The target is NrdH-redoxin, a small redox protein from Actinomycetes, and the binder is a nanobody of 118 residues.

Target sequence: MADVPVVFHTPGCPFSTKLRLRMRLARLPHRSVRFRDDEDGAAAVRAHHPQGWELSPTVVVGDRYLFNPSLREVREALAGR

Starting nanobody: EVQLVESGGGLVQPGGSLRLSCTASGMILRIIAMGWYRQAPGNQRELAATISSGGTTNYADSVKGRFTISRDKNTVYLQMNSLKPEDTAVYYCHLLTEETRGIYVSYWGQGTQVTVSS

A model of the two together, with the target as the first chain:
Amino acid sequence: MADVPVVFHTPGCPFSTKLRLRMRLARLPHRSVRFRDDEDGAAAVRAHHPQGWELSPTVVVGDRYLFNPSLREVREALAGR
Amino acid sequence: EVQLVESGGGLVQPGGSLRLSCTASGMILRIIAMGWYRQAPGNQRELAATISSGGTTNYADSVKGRFTISRDKNTVYLQMNSLKPEDTAVYYCHLLTEETRGIYVSYWGQGTQVTVSS
Repeated sequence: MADVPVVFHTPGCPFSTKLRLRMRLARLPHRSVRFRDDEDGAAAVRAHHPQGWELSPTVVVGDRYLFNPSLREVREALAGR
Repeated sequence: EVQLVESGGGLVQPGGSLRLSCTASGMILRIIAMGWYRQAPGNQRELAATISSGGTTNYADSVKGRFTISRDKNTVYLQMNSLKPEDTAVYYCHLLTEETRGIYVSYWGQGTQVTVSS
């Protein structure tokens, strides 16, 4: 499995901070990207959100988008690939 | 496999009309929204119109009042009236699904060319 979760976030968001910390403590490989640093990624997040929001955090695993997920939900997305 | 089949593009004079259609087929678990994005040469793909499974529509400011999106089951339509040269683009059908609870996946058509030329 080559897909590493990508966490899109807004700086200072407590939900994204919590998730990223949990991922680090669980030693789950991932990348973190601020929305304002990747407009193409931000646009993709908006296209996948049911209301068109740039929700922080959004986790992307390959072509699958998860909005404000728990660590367990991220793991399930990785396994379900 | 999910497939999107688009039709209705073409060449039209300014002020003219076109009607795009797109039918989604295959194993589709749950449709969240369908819509149309467009991409002119040298630009990024941008939203033109979307319609949610509940019927809520959203339009880019540049097309409001001229474009009307509608949906009948797995088919989405875009009625494009009062077309302008700046509407020239490849129009891509978009299907947003929920694969399982909380996991969203998009599907895209191959695109249909709309050219508005005087």

Numbering runs sequentially along each chain, without an antibody scheme. The site on the target includes helix residues A47, H48 and A77, loop residues H49 and P50, and a strand from R64 to F67.

At the start, the nanobody's I32, in CDR1, rests against target P50, and its framework Y37 meets target A47. CDR3 supplies the rest: L96 and S106 engage target H48, while E99, I103, Y104 and V105 meet the target's strand.

Every structure here is computed, and every verdict on binding comes from a prediction about the interface, with nothing measured. Each design makes one swap in the best nanobody so far, which we call the template.

## Design 1: I103->H

Is I103->H a swap we would regret ordering?

Prediction: Probably; binding gets worse. In the template, I103 nestles against target R64, L66 and A77. With histidine, the nanobody has no reliable placement. A polar ring plausibly suits this largely greasy patch less well than isoleucine does.

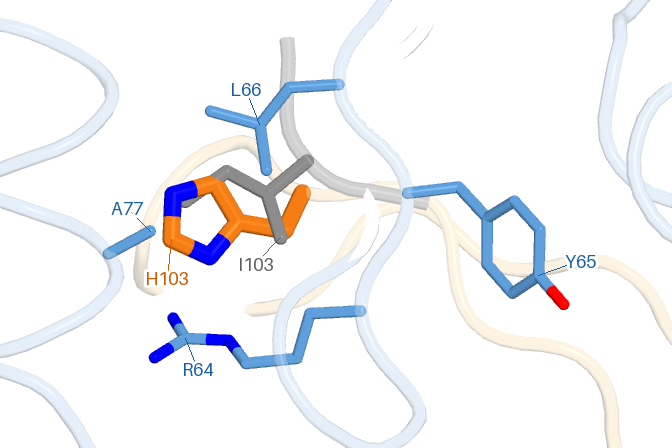
I103->H overlaid on the template's pose, with the old side chain in gray, the new one in orange, and target R64, Y65, L66 and A77 in blue. The close-ups each come from a single predicted structure, whose polar contacts are dashed; the discussion ignores those that don't recur across predictions.

## Design 2: I103->L

Can anyone tell me whether I103->L binds better than the template, worse, or the same?

Prediction: Far worse. Leucine is about as hydrophobic as isoleucine, yet no convincing pose emerges. Its branch sits one carbon farther from the backbone, which suggests that the fit against target R64, L66 and A77 depends on shape.

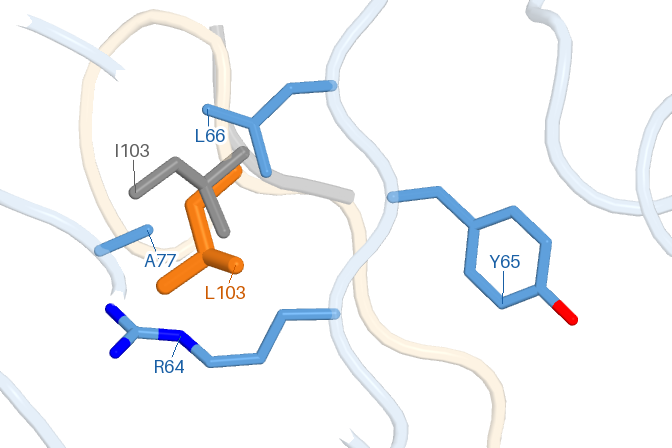
I103->L overlaid on the template's pose, beside target R64, Y65, L66 and A77.

## Design 3: I32->V

Does I32->V favour binding or disfavour it?

Prediction: It favours it. This CDR1 residue leans on target P50 both before and after the swap. Valine keeps a branched, nonpolar surface against the proline ring with one carbon fewer, though the contacts do not explain why that helps. This design becomes the template.

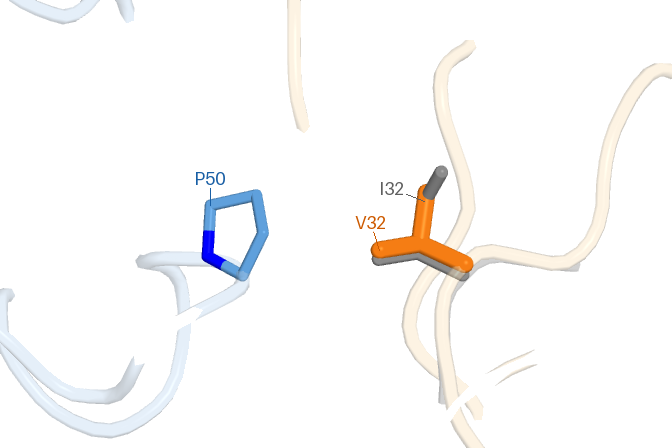
I32->V next to target P50.

## Design 4: I103->H

With V32 in place, does the I103->H variant bind less well than the template?

Prediction: Yes, far less well. Isoleucine touches target R64, L66 and A77, whereas histidine meets target L55 in a different pose. That new contact apparently does not make up for leaving the original patch.

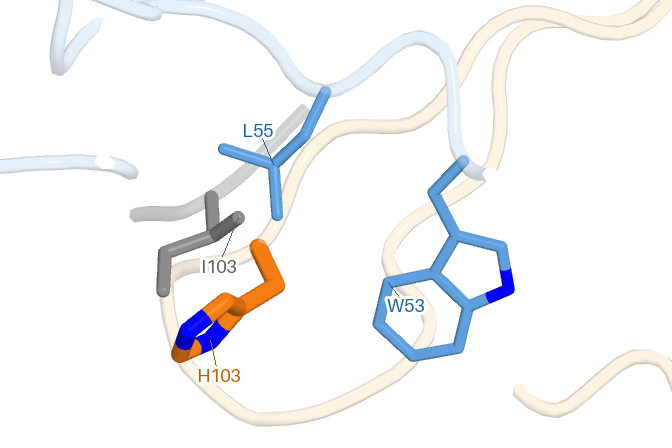
I103->H with the old binder overlaid on the new pose, near target W53 and L55.

## Design 5: S106->P

As far as binding goes, would we regret S106->P?

Prediction: Probably; binding gets much worse. In this template, S106 of CDR3 lies against target H48 and hydrogen-bonds to it. Proline has no hydroxyl and restricts the backbone, and either could be why the variant lacks a dependable pose.

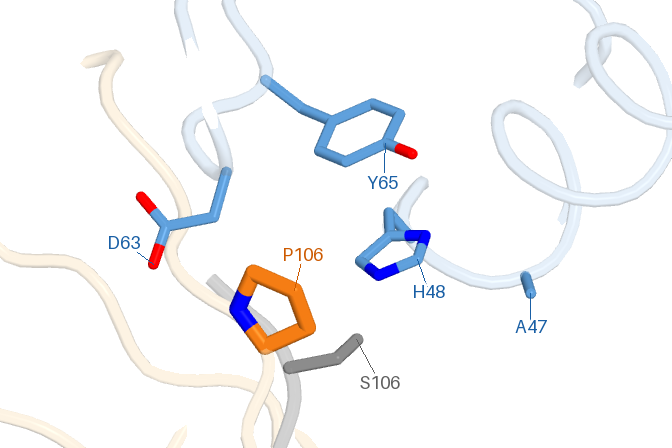
S106->P with target A47, H48, D63 and Y65.

## Design 6: L96->A

Is L96->A better, worse, or the same as the template for binding?

Prediction: Much worse. The nanobody's L96 reaches from CDR3 to target H48, and with alanine the placement becomes uncertain. A lone methyl group is probably too short to cover the histidine as leucine does.

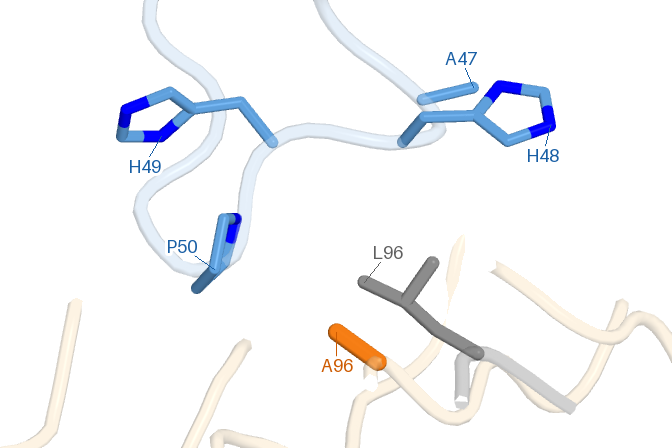
L96->A with target A47, H48, H49 and P50.

## Design 7: A33->K

Does A33->K work for binding or against it?

Prediction: For it, by a wide margin. A33, in CDR1, has no lasting contact with the target, while lysine hydrogen-bonds to the backbone of target H49. Its long chain can carry an amino group out to a backbone carbonyl, a likely source of the gain. The template now carries both V32 and K33.

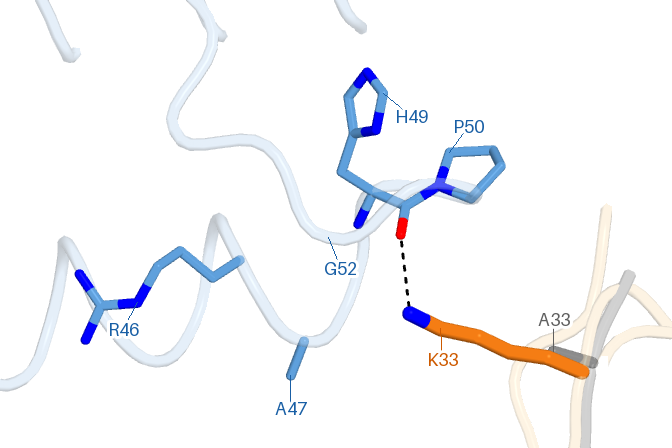
A33->K with target R46, A47, H49, P50 and G52.

## Design 8: K33->H

Does the K33->H variant bind less well than this new template?

Prediction: Yes, much less well. Lysine's bond to the backbone of target H49 gives way to a complex with no trustworthy pose. Histidine can donate a hydrogen bond too, but it is shorter, stiffer and mostly uncharged, so it may not reach the same partner.

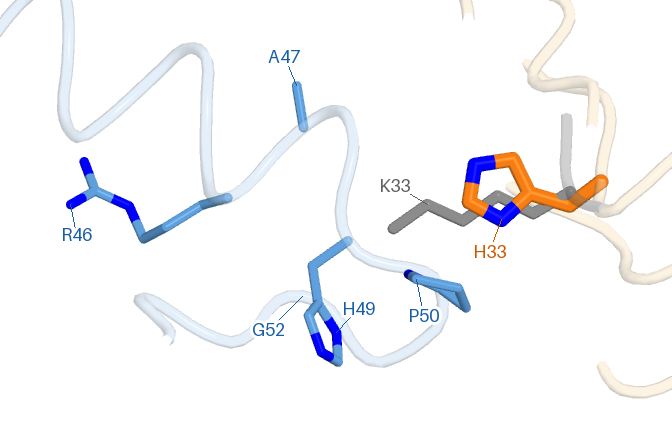
K33->H with target R46, A47, H49, P50 and G52.

## Design 9: Y104->N

Would we be sorry to have ordered Y104->N?

Prediction: Probably; binding falls sharply. The nanobody's Y104 presses against target P50 and F67, and its backbone hydrogen-bonds to that of target Y65. Asparagine yields no clear pose. Small and polar, it presumably cannot bridge the target's loop and strand as an aromatic ring can.

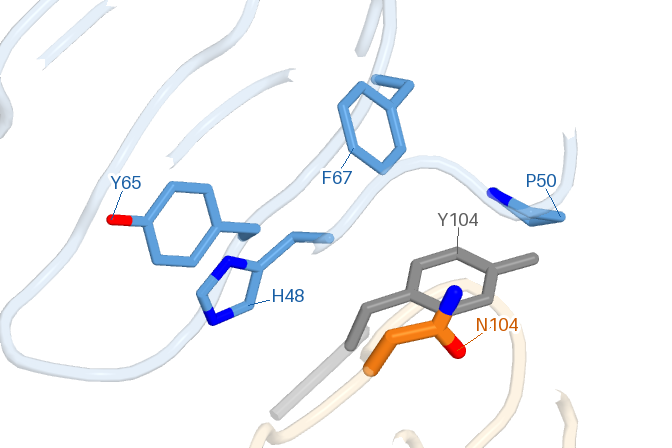
Y104->N overlaid on the template's pose, with target H48, P50, Y65 and F67.

## Design 10: Y104->V

Who can tell me whether Y104->V makes binding better, worse, or the same?

Prediction: Far worse. Valine offers a nonpolar surface in place of the ring that meets target P50 and F67, but the nanobody cannot be placed with confidence. Hydrophobicity without tyrosine's reach appears insufficient.

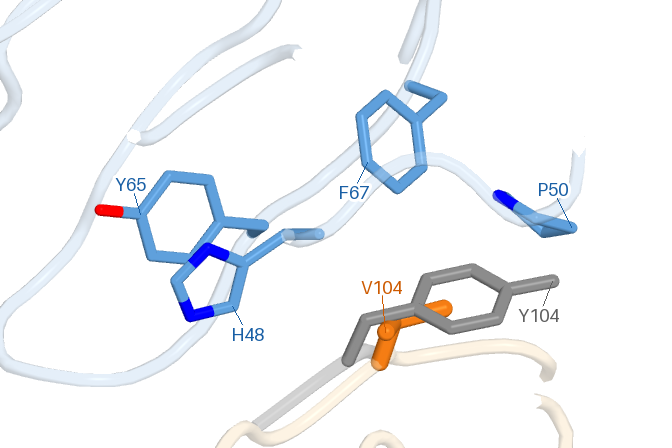
Y104->V with target H48, P50, Y65 and F67.

## Design 11: H94->W

Is binding favoured or disfavoured by H94->W?

Prediction: Disfavoured. At the base of CDR3, histidine and tryptophan both touch target A47, so the differences lie elsewhere. The nanobody's K33 gains a hydrogen bond to the backbone of target A47 and a contact with target P50. Meanwhile its Y37 loses touch with target A47, and its S106 loses a backbone hydrogen bond to target H48. The larger ring may nudge the interface in a way that costs more than it adds.

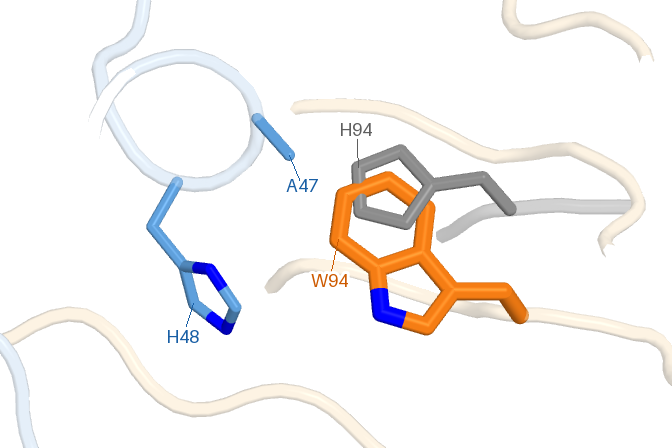
H94->W with target A47 and H48.

## Design 12: Y104->S

Does the Y104->S variant hold the target less well than the template does?

Prediction: Yes, far less well. Serine keeps a hydroxyl but drops the ring that lies against target P50 and F67, and no reliable pose remains. The bond to target Y65 uses only backbone atoms, but it may need that ring to hold it in position.

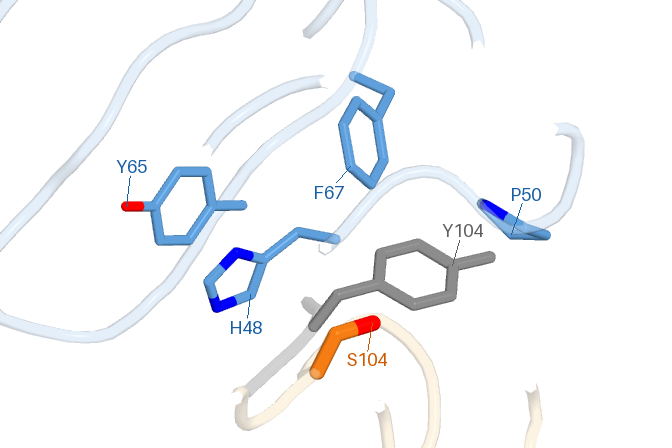
Y104->S with target H48, P50, Y65 and F67.

## Design 13: K33->W

Is K33->W an order we would come to regret?

Prediction: Probably; binding is much weaker. A bulky, rigid ring replaces the flexible chain that bonds to the backbone of target H49, leaving the pose in doubt. As with histidine, having a hydrogen-bond donor seems insufficient without lysine's shape or charge.

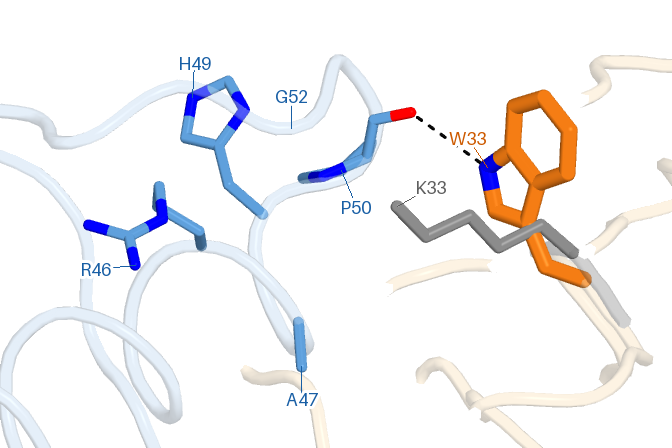
K33->W with target R46, A47, H49, P50 and G52.

## Design 14: E99->D

Better, worse, or the same: how does E99->D bind compared with the template?

Prediction: Far worse. E99, in CDR3, forms a salt bridge with target R64. Aspartate keeps the negative charge, yet gives no convincing pose. It is one methylene shorter, so the likely problem is getting that charge to the arginine.

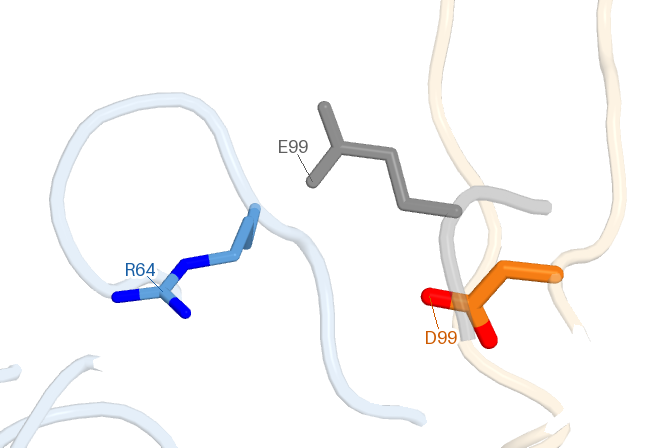
E99->D with target R64.

## Design 15: I103->M

Does I103->M favour binding or disfavour it?

Prediction: It strongly disfavours it. Methionine touches target R64, L66 and A77 just as isoleucine does, so the contacts alone do not explain the drop. Perhaps isoleucine, branched right beside the backbone, fits or steadies this stretch in a way that methionine, leucine and histidine cannot.

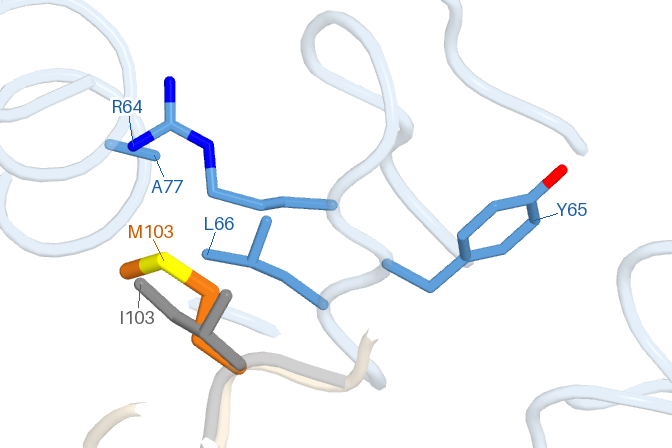
I103->M with target R64, Y65, L66 and A77.

## Design 16: S106->P

Now that K33 is present, does the S106->P variant bind less well than the template?

Prediction: Yes, much less well. Here the nanobody's S106 rests on target H48 and hydrogen-bonds to it through both side chain and backbone. Proline has neither a hydroxyl nor a backbone NH to offer, which plausibly explains why the pose is again uncertain.

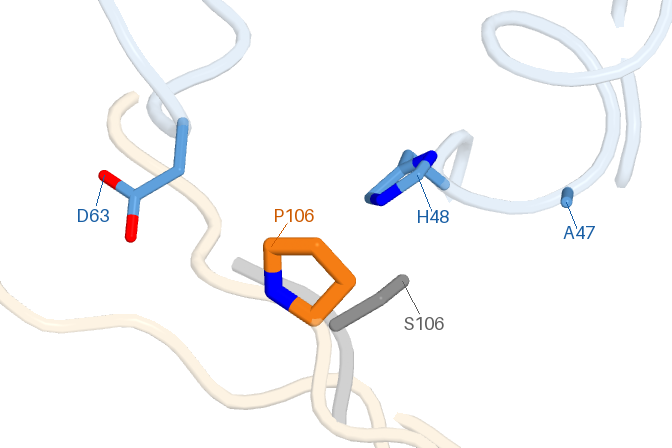
S106->P with target A47, H48 and D63.

## Design 17: Y104->L

Would we regret ordering Y104->L?

Prediction: Probably; binding gets far worse. Leucine is larger than valine, but it too leaves the nanobody without a dependable placement. Taken with asparagine and serine, these swaps suggest that target P50 and F67 call for a broad, flat ring.

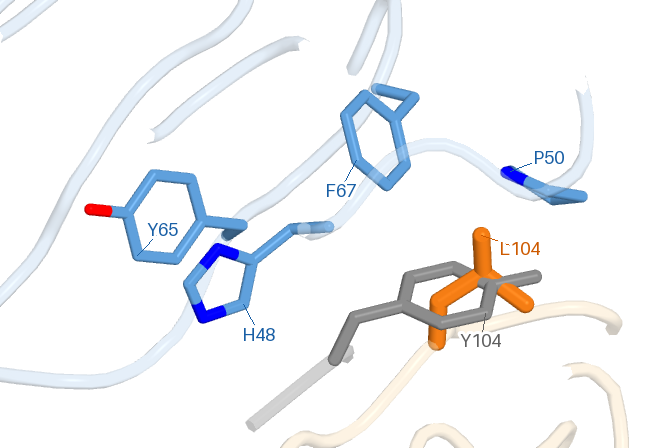
Y104->L with target H48, P50, Y65 and F67.

## Design 18: G102->E

Can you tell me whether G102->E is better, worse, or the same for binding?

Prediction: Much worse. G102, in CDR3, only grazes target Y65, L66 and F67, yet glutamate leaves no clear pose. Glycine may allow a backbone turn or a close approach that a larger, charged residue cannot. One swap does not separate these possibilities.

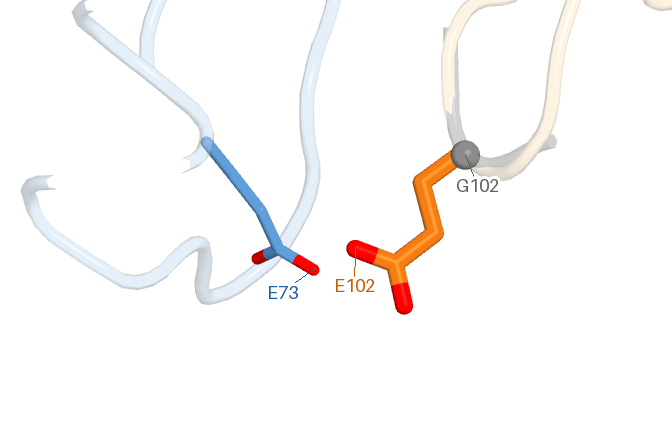
G102->E overlaid on the template's pose, with target E73.

## Design 19: L29->S

Does L29->S help binding or hinder it?

Prediction: Neither, it seems. At this CDR1 position, neither leucine nor serine keeps a steady hold on the target, which fits a swap with little effect. The template keeps L29.

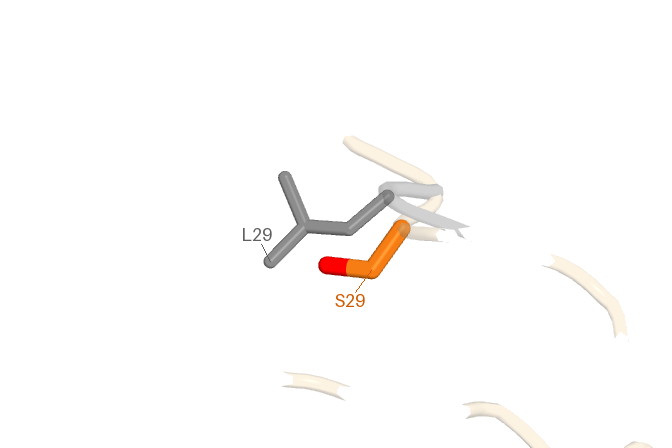
L29->S, with no target residue near enough to be drawn.

## What this target wants

The best design overall is design 7, which carries I32->V and A33->K and is predicted to bind far better than the starting nanobody, with a confidently modelled interface.

Final nanobody: EVQLVESGGGLVQPGGSLRLSCTASGMILRIVKMGWYRQAPGNQRELAATISSGGTTNYADSVKGRFTISRDKNTVYLQMNSLKPEDTAVYYCHLLTEETRGIYVSYWGQGTQVTVSS

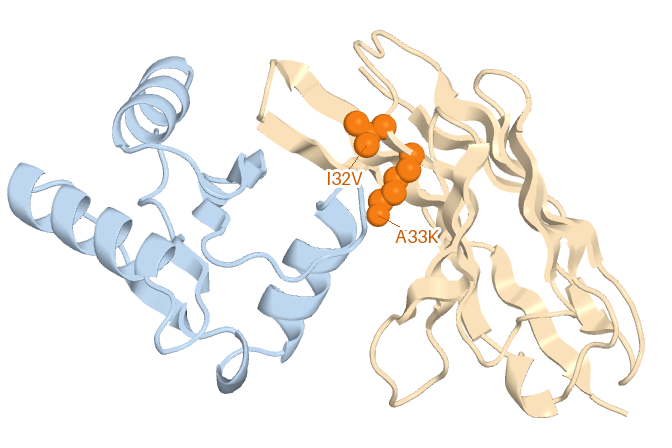
The whole final complex, with the target in pale blue, the binder in pale orange, and the side chains changed from the start as orange spheres.

Around the target's helix and loop, the predictions favour a compact valine at binder position 32 against target P50, and a long, flexible lysine at 33 bonding to the backbone of target H49. Target H48 is best served by leucine's nonpolar bulk at 96 and serine's hydrogen bonds at 106. The binder's Y37 and H94 meet target A47, and its framework Q44 hydrogen-bonds to target D40, though no swap tests Y37 or Q44.

Along the target's strand, the predictions favour a glutamate at 99 long enough to reach target R64, an isoleucine at 103 against target R64, L66 and A77, and a tyrosine at 104 spanning target P50 and F67 while its backbone pairs with target Y65. The binder's V105, also untested, adds contact with target R64.

The predictions argue against histidine or tryptophan at 33, tryptophan at 94, shorter side chains at 96 and 99, glutamate in place of G102, losing the ring at 104, and proline at 106. Even leucine and methionine fare badly at 103, so a binder for this site is expected to need matching length and shape as well as matching chemistry.